Scientist: The surface this nanobody covers on the bacterial transcriptional regulator SinR is mostly helical, with several alanines and some adjoining loops.

The target is MGWDTGVTVATPLGDKIRRLRREQKLSLDALAAAAGMSKSYLWELENNDDANPTMEKLASIAAVLNVTPEFLAHNELADQPEDAFDKAFFRNYKTLKPETKHQLLEILKTLKKTQG

The starting binder is EVQLVESGGGVVQPGGSLRLSCAASGFTISRSVMYWYRQAAGIERELIAYINRNGYIYYVDSVKGRFTISRDNSENTMYLQMNSLRAEDTGLYYCARLVIYRDSGNGEVDAEKHWGQGTLVTVSS

Structure prediction before any mutation:
């Protein structure tokens, strides 16, 4: 009864670290010390959704938890190239100036006319 | 008793190569997370690479492509092959083992690193 029952849920990094740490019965102090970081820094990672650690920090934590850094960094959802591309596209589109958005939409309109 | 003994350090010119060894006793290296760290003068030890219990290997960007970690389970020894050495690679190189043990008092486990003594690598022209 796990992830594969058709439910797609992204797990925040902090919740994932806390879950794995608790499953292995590691204290916050123990994981922080073994990963080479302060207890307060690790607490921030687990409890602050805005945390964005470097890959080196993730790799240090992953070593102690015996998972890959990619497992910590990625949600458990299966990434489809189309969906990921669409998300990246809209993120960049939102930051465009209005005149650039207009220009892009005219280009899209032209491309759609020639789409088979 | 658990022991980690590094060897293979020395003086080498820029562009040269060295192979470090970490001989382990008192535990099975293939069942442990094993690390390589280095420490330049006046700086804290920095992680450079590790191999986890499943054989996954991580390298920091500054050594990726130049350094290769490996292990020989029959000799219970981990290696670090260092190629294309640069002056900034100079430092004391340590291997370390992740140790996890249970504190029976509260049901939680503790984790720490056990360190070797280090082997000195000097890259100079």
């Amino acid at each position: 009864m796990g992830w594969d029952t058709g439910v797609t849920v992204a797990t925040p990094l902090g919740d994932k670290i806390r879950r794995l740490r608790r499953e292995q019965k590691l204290s916050l102090d123990a994981l922080a010390a073994a990963a080479g970081m302060s207890k307060s820094y690790l607490w921030e990672l687990e409890n602050n959704d805005d945390a964005n650690p470097t890959m080196e920090k993730l790799a240090s934590i992953a070593a102690v938890l015996n998972v890959t850094p990619e497992f910590l960094a990625h949600n458990e959802l299966a990434d489809q190239p189309e969906d990921a591309f669409d998300k990246a596209f809209f993120r960049n589109y939102k930051t465009l100036k209005p005149e650039t958005k207009h220009q892009l939409l005219e280009i899209l309109k032209t491309l759609k006319k020639t789409q088979g | 008793e658990v022991q980690l003994v590094e060897s293979g350090g020395g003086v080498v010119q820029p562009g040269g190569s060295l192979r470090l060894s970490c001989a382990a006793s008192g535990f099975t290296i293939s069942r442990s997370v094993m690390y390589w760290y280095r420490q330049a003068a006046g700086i804290e030890r920095e992680l450079i690479a590790y191999i986890n219990r499943n054989g996954y290997i991580y390298y920091v960007d500054s050594v990726k492509g130049r350094f290769t970690i490996s292990r020989d389970n029959s000799e219970n020894t981990m290696y670090l092959q260092m190629n294309s050495l640069r002056a900034e690679d100079t430092g004391l190189y340590y291997c370390a083992r992740l140790v996890i043990y249970r504190d029976s008092g509260n049901g939680e486990v503790d984790a720490e690193k056990h360190w070797g003594q280090g082997t000195l690598v000097t890259v100079s022209s």

How are its mutations judged?

Colleague: Each trial is compared with the incumbent, the best design so far. All structures and outcomes are computed, with no experimental confirmation.

Scientist: Does Y56Q+K113Y, in the binder's CDR2 and CDR3, weaken binding?

Colleague: Yes, predicted binding falls sharply. Binder Y56 rests against target T68 and P69 and hydrogen-bonds to E70, while binder K113 hydrogen-bonds to the backbone of target A34. The variant has no reliable placement, so its contacts are unknown, and either mutation could be responsible.

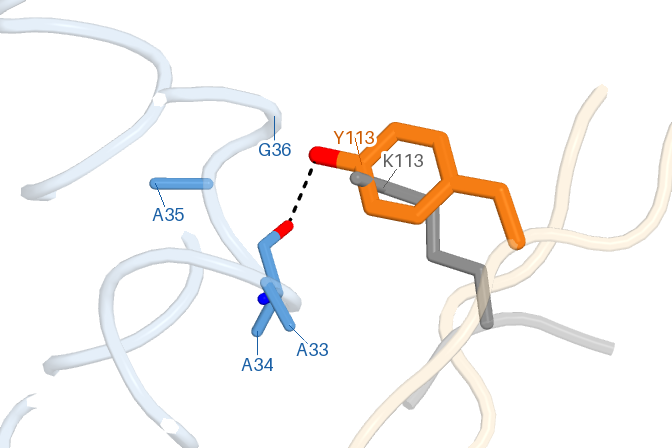
Binder K113Y beside target A34 and A35, with the old side chain gray, the new one orange and target residues blue. Throughout, dashed lines are the polar contacts of just the one model drawn; a bond that most other predictions lack is treated as absent in the text.

Scientist: Does D110F+K113T, both in CDR3, improve complementarity with the target?

Colleague: No, modelled binding is far worse, with no dependable pose. Binder D110 only grazes target L26 and A30. Threonine may be too short to replace lysine's bond to target A34, but the bulky phenylalanine could also contribute.

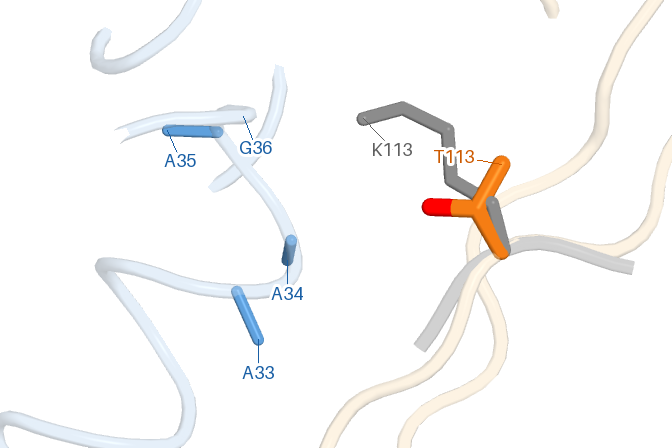
Binder K113T near target A33 through G36.

Scientist: Does I29L+V33T, in CDR1, impair binding?

Colleague: No, it improves predicted binding and becomes the incumbent. Binder position 29 makes no lasting target contact either way, and T33 brushes target A63 and N66 just as valine does. Threonine adds a hydroxyl at similar size, but the contacts don't explain the gain.

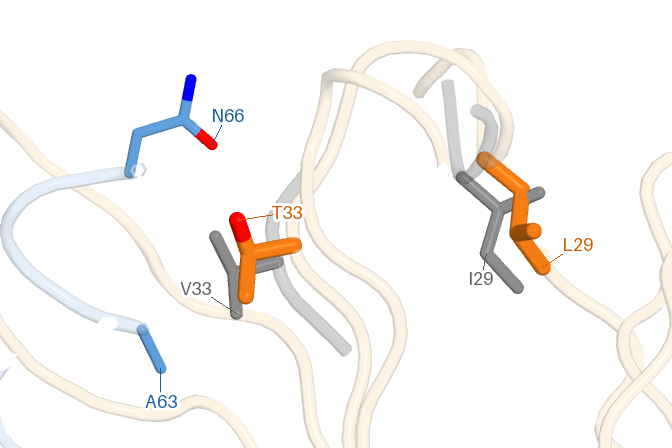
Binder I29L+V33T with target A63 and N66.

Scientist: After I100L, in CDR3, does the binder hold the target more or less avidly?

Colleague: More avidly, the prediction suggests, so L100 is carried forward. The isoleucine lightly touches target V64, whereas the leucine has no persistent contact. Moving the side chain's branch point might suit the loop's shape, though that is conjecture.

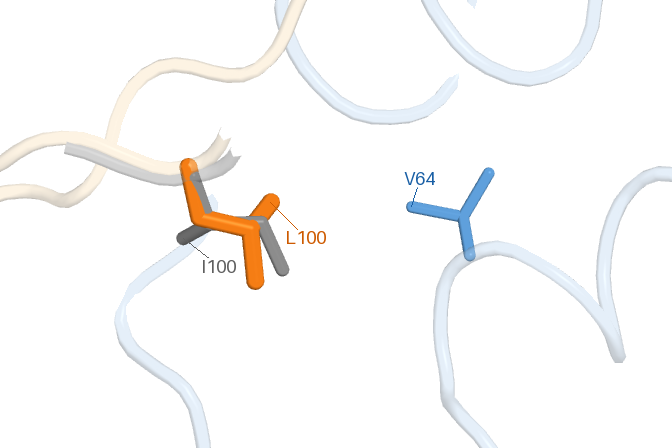
Binder I100L with target V64.

Scientist: Does R53Q+L98F weaken binding?

Colleague: Yes, severely, according to the prediction. In CDR2, binder R53 lies against target N66 and hydrogen-bonds to it through its own backbone. In CDR3, binder L98 makes a hydrophobic contact with target V64. Phenylalanine might crowd that spot, but the variant's placement is uncertain and the mutations aren't separated.

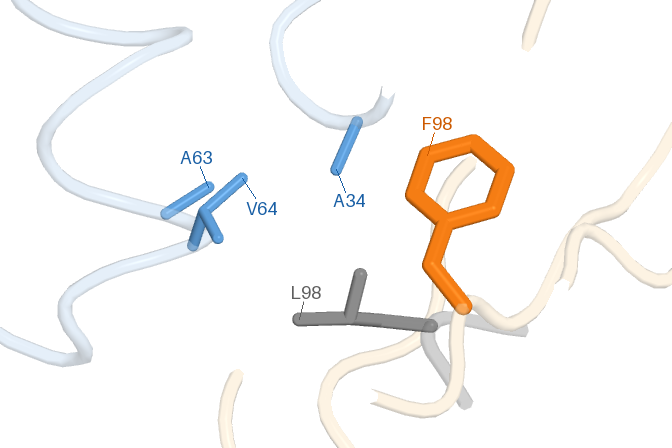
Binder L98F, laid onto the earlier design's pose, near target A34, A63 and V64.

Scientist: Does Y35M+A111W improve the fit?

Colleague: No, computed binding worsens greatly, and no trustworthy pose emerges. Binder Y35, in CDR1, sits against target A63, while binder A111, in CDR3, skims target L26, A30 and A34. Losing a flat ring over alanine could hurt, as could forcing tryptophan into a small space.

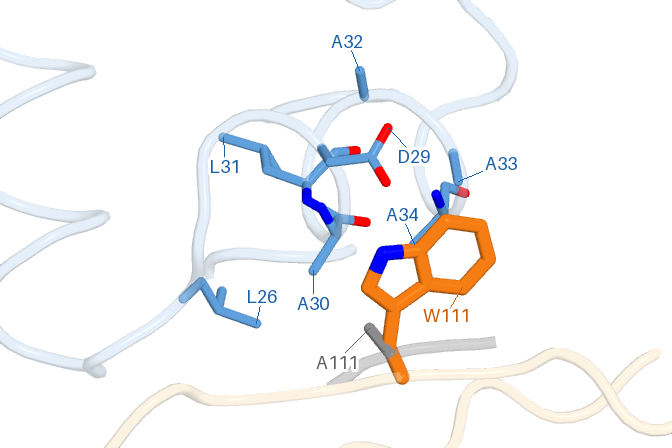
Binder A111W, overlaid on the earlier design's pose, near target L26, A30 and A34.

Scientist: Does Y101V+E112Y, in CDR3, impair binding?

Colleague: No, predicted binding improves, and both mutations join the incumbent. Binder position 101 has no steady contact before or after. At 112, glutamate has none either, while tyrosine grazes target A34. Neighboring binder A111 now nestles against target A30, so the pair may help seat the loop.

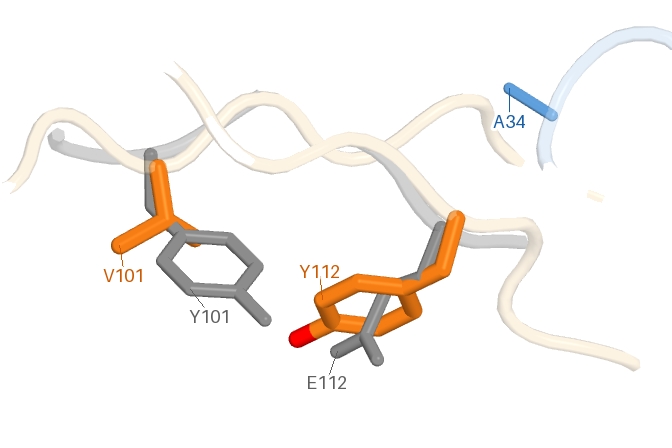
Binder Y101V+E112Y with target A34.

Scientist: After N52Y+A111M, is binding more or less avid?

Colleague: Much less avid, as modelled. Binder N52, in CDR2, rests on target N66, and binder A111 on target A30. Both replacements add bulk where the surfaces already meet, so crowding is plausible, although there is no reliable pose to show it.

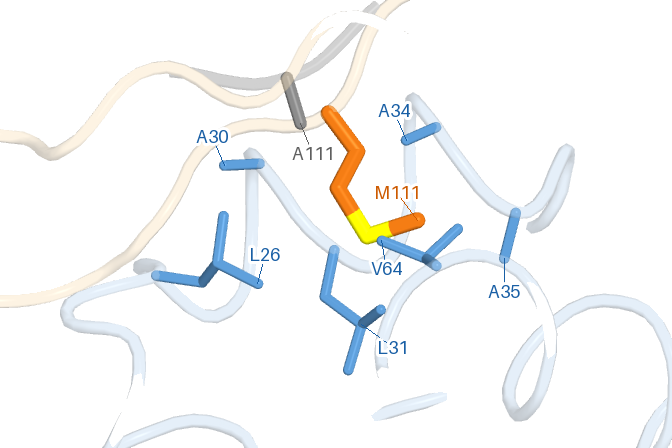
Binder A111M, superimposed on the earlier design's pose, near target L26, A30 and A34.

Scientist: Does Y58G, in CDR2, weaken binding?

Colleague: Yes, the predicted loss is large. The tyrosine covers target A59 and P69, whereas glycine hardly reaches P69. Binder Y50 loses its hydrogen bond to target A59's backbone, binder R53 its bond to target N66, and binder Y56 its packing on target P69. New contacts, from binder T33 to target A63 and binder L47 to target A59 and S60, don't compensate. The ring probably helps position all of CDR2.

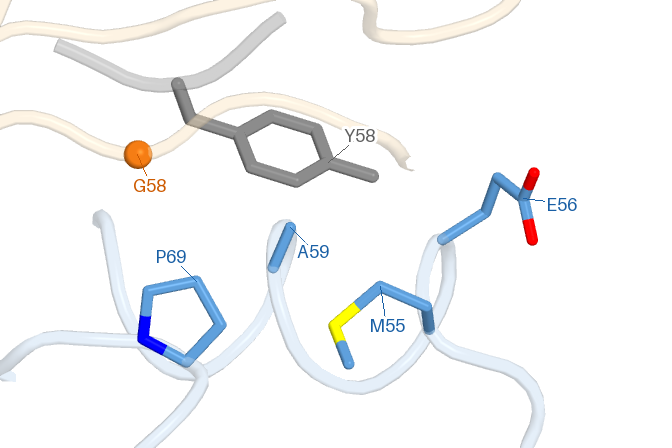
Binder Y58G with target M55, E56, A59 and P69.

Scientist: Does R53S+L98A improve complementarity?

Colleague: No, expected binding is far poorer, and the binder cannot be placed with confidence. Shorter side chains plausibly give up the packing on target N66 and V64. Both trials at these binder positions change them together, so neither position takes the blame alone.

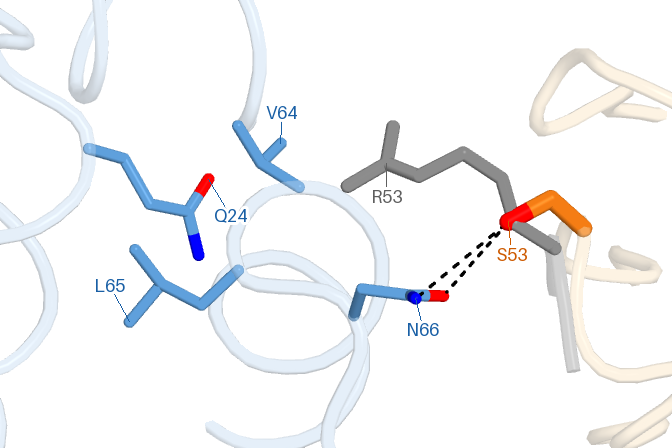
Binder R53S near target Q24, V64 and N66.

Scientist: Does R31S+T33V, in CDR1, impair binding?

Colleague: No, predicted binding is about the same, and the incumbent stays. Binder position 31 makes no stable contact as either residue, and the restored V33 still brushes target A63 and N66. Threonine's hydroxyl therefore seems dispensable, unless the two mutations offset each other.

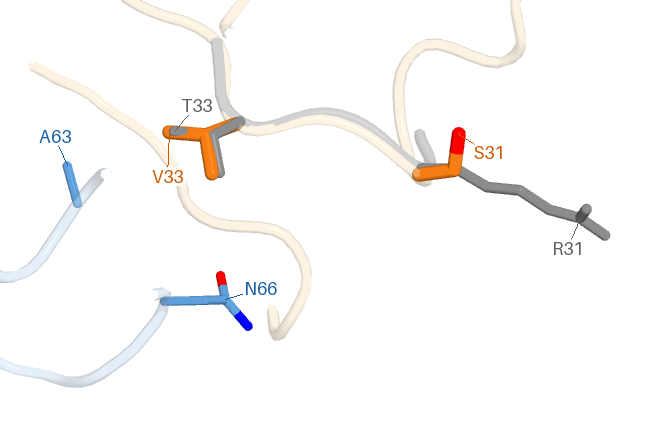
Binder R31S+T33V with target A63 and N66.

Scientist: After Y56R, does the binder bind more or less avidly?

Colleague: Far less avidly, by prediction. Arginine merely grazes target T68, giving up tyrosine's packing on T68 and P69 and its hydrogen bond to E70. Binder Y50 switches its bond from the backbone of target A59 to that of V67. In the binder's framework, V60 leaves target E56 and L47 meets target A59. A positive charge near glutamate looks attractive, but apparently cannot replace a ring lying against proline.

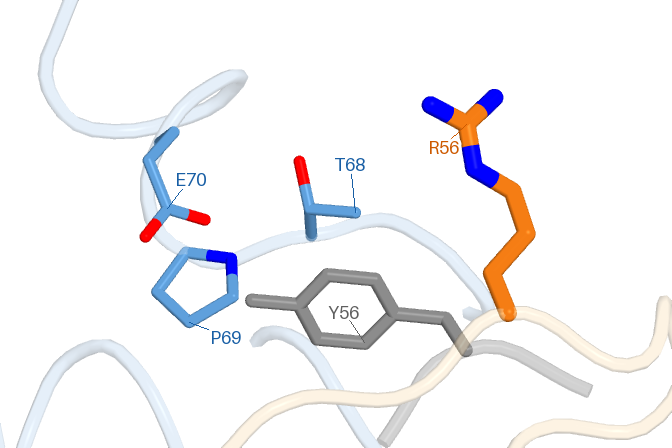
Binder Y56R beside target T68, P69 and E70.

Scientist: Does V109E+K113F, in CDR3, weaken binding?

Colleague: Yes, modelled binding drops steeply. Binder E109 keeps valine's backbone-to-backbone bond with target K25 and its packing on K25 and L26. Binder F113 leans on target A34 but cannot donate lysine's hydrogen bond. That loss fits the other K113 variants, though a charge beside target L26 might also be costly.

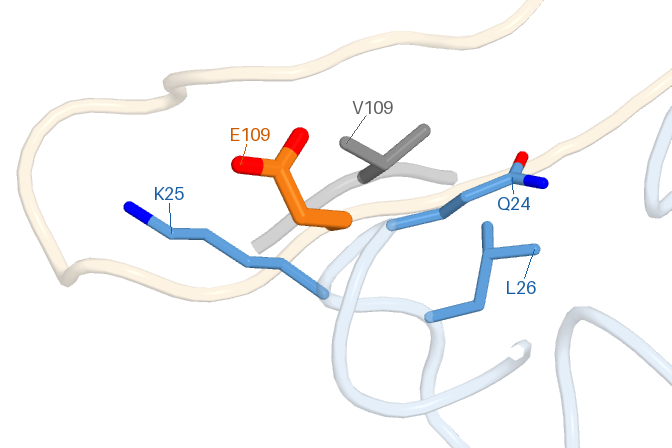
Binder V109E with target Q24, K25 and L26.

Scientist: Does N52H+Y58F improve the fit of CDR2?

Colleague: No, predicted binding is much worse. Binder H52 keeps the packing on target N66, adds packing on A63, and hydrogen-bonds to N66 and A63's backbone. Binder F58 retains target A59 and P69 and adds M55. However, binder R53 loses both its bond and its packing with target N66. Displacing R53 may outweigh the new contacts, or the missing tyrosine hydroxyl may matter.

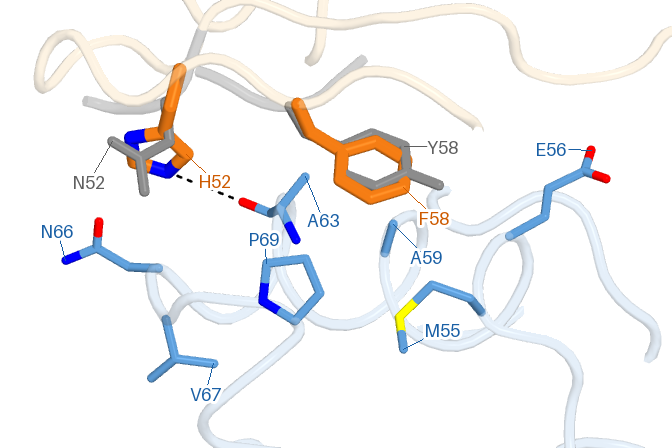
Binder N52H+Y58F with target M55, A59, A63, N66 and P69.

Scientist: Does A111M alone impair binding?

Colleague: Yes, computed binding is badly impaired. Methionine lies against target L26, whereas alanine meets target A30. Binder N54 gains a hydrogen bond to target N66, but binder V60 loses target E56. Such distant changes suggest that the longer side chain shifts the whole binder.

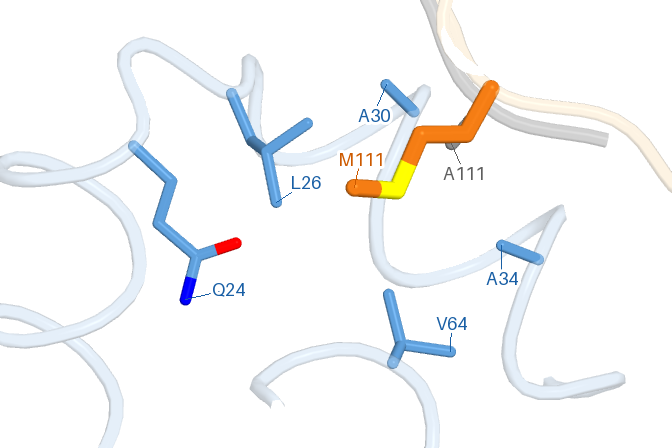
Binder A111M near target L26, A30 and A34.

Scientist: Which design ranks best overall?

Colleague: The one carrying I29L+V33T+I100L+Y101V+E112Y, which is predicted to bind far better than the start.

Its sequence is EVQLVESGGGVVQPGGSLRLSCAASGFTLSRSTMYWYRQAAGIERELIAYINRNGYIYYVDSVKGRFTISRDNSENTMYLQMNSLRAEDTGLYYCARLVLVRDSGNGEVDAYKHWGQGTLVTVSS

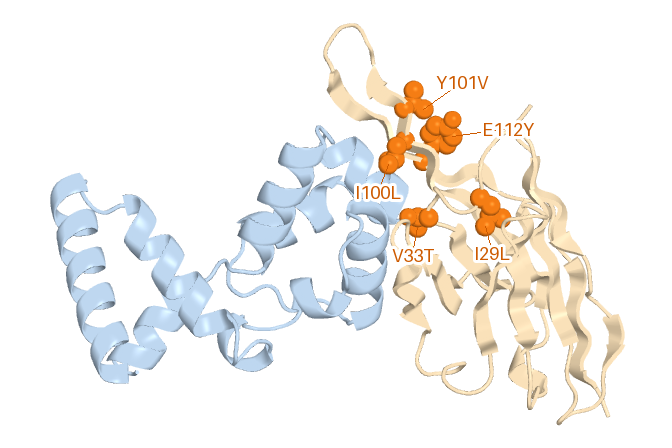
The whole final complex, with the target pale blue, the binder pale orange and side chains that differ from the start as orange spheres.

Scientist: So what does this target want from a binder?

Colleague: The predictions favor binder tyrosines over the target's small, nonpolar side chains: Y35 on A63, Y50 on A59 and A63, Y58 on A59 and P69, and Y56 on P69 with a hydrogen bond to E70. Single mutations support Y56 and Y58 most directly, along with a small residue at binder 111, facing target A30.

They also favor keeping binder N52 and R53 at target N66, aliphatic L98 at target V64, V109's backbone paired with target K25, and K113 as a donor to target A34, though that evidence comes from paired mutations. The modelled gains arise at positions with little direct contact. Vary those margins, and avoid removing the central rings, enlarging A111, or assuming that extra contacts mean a better design.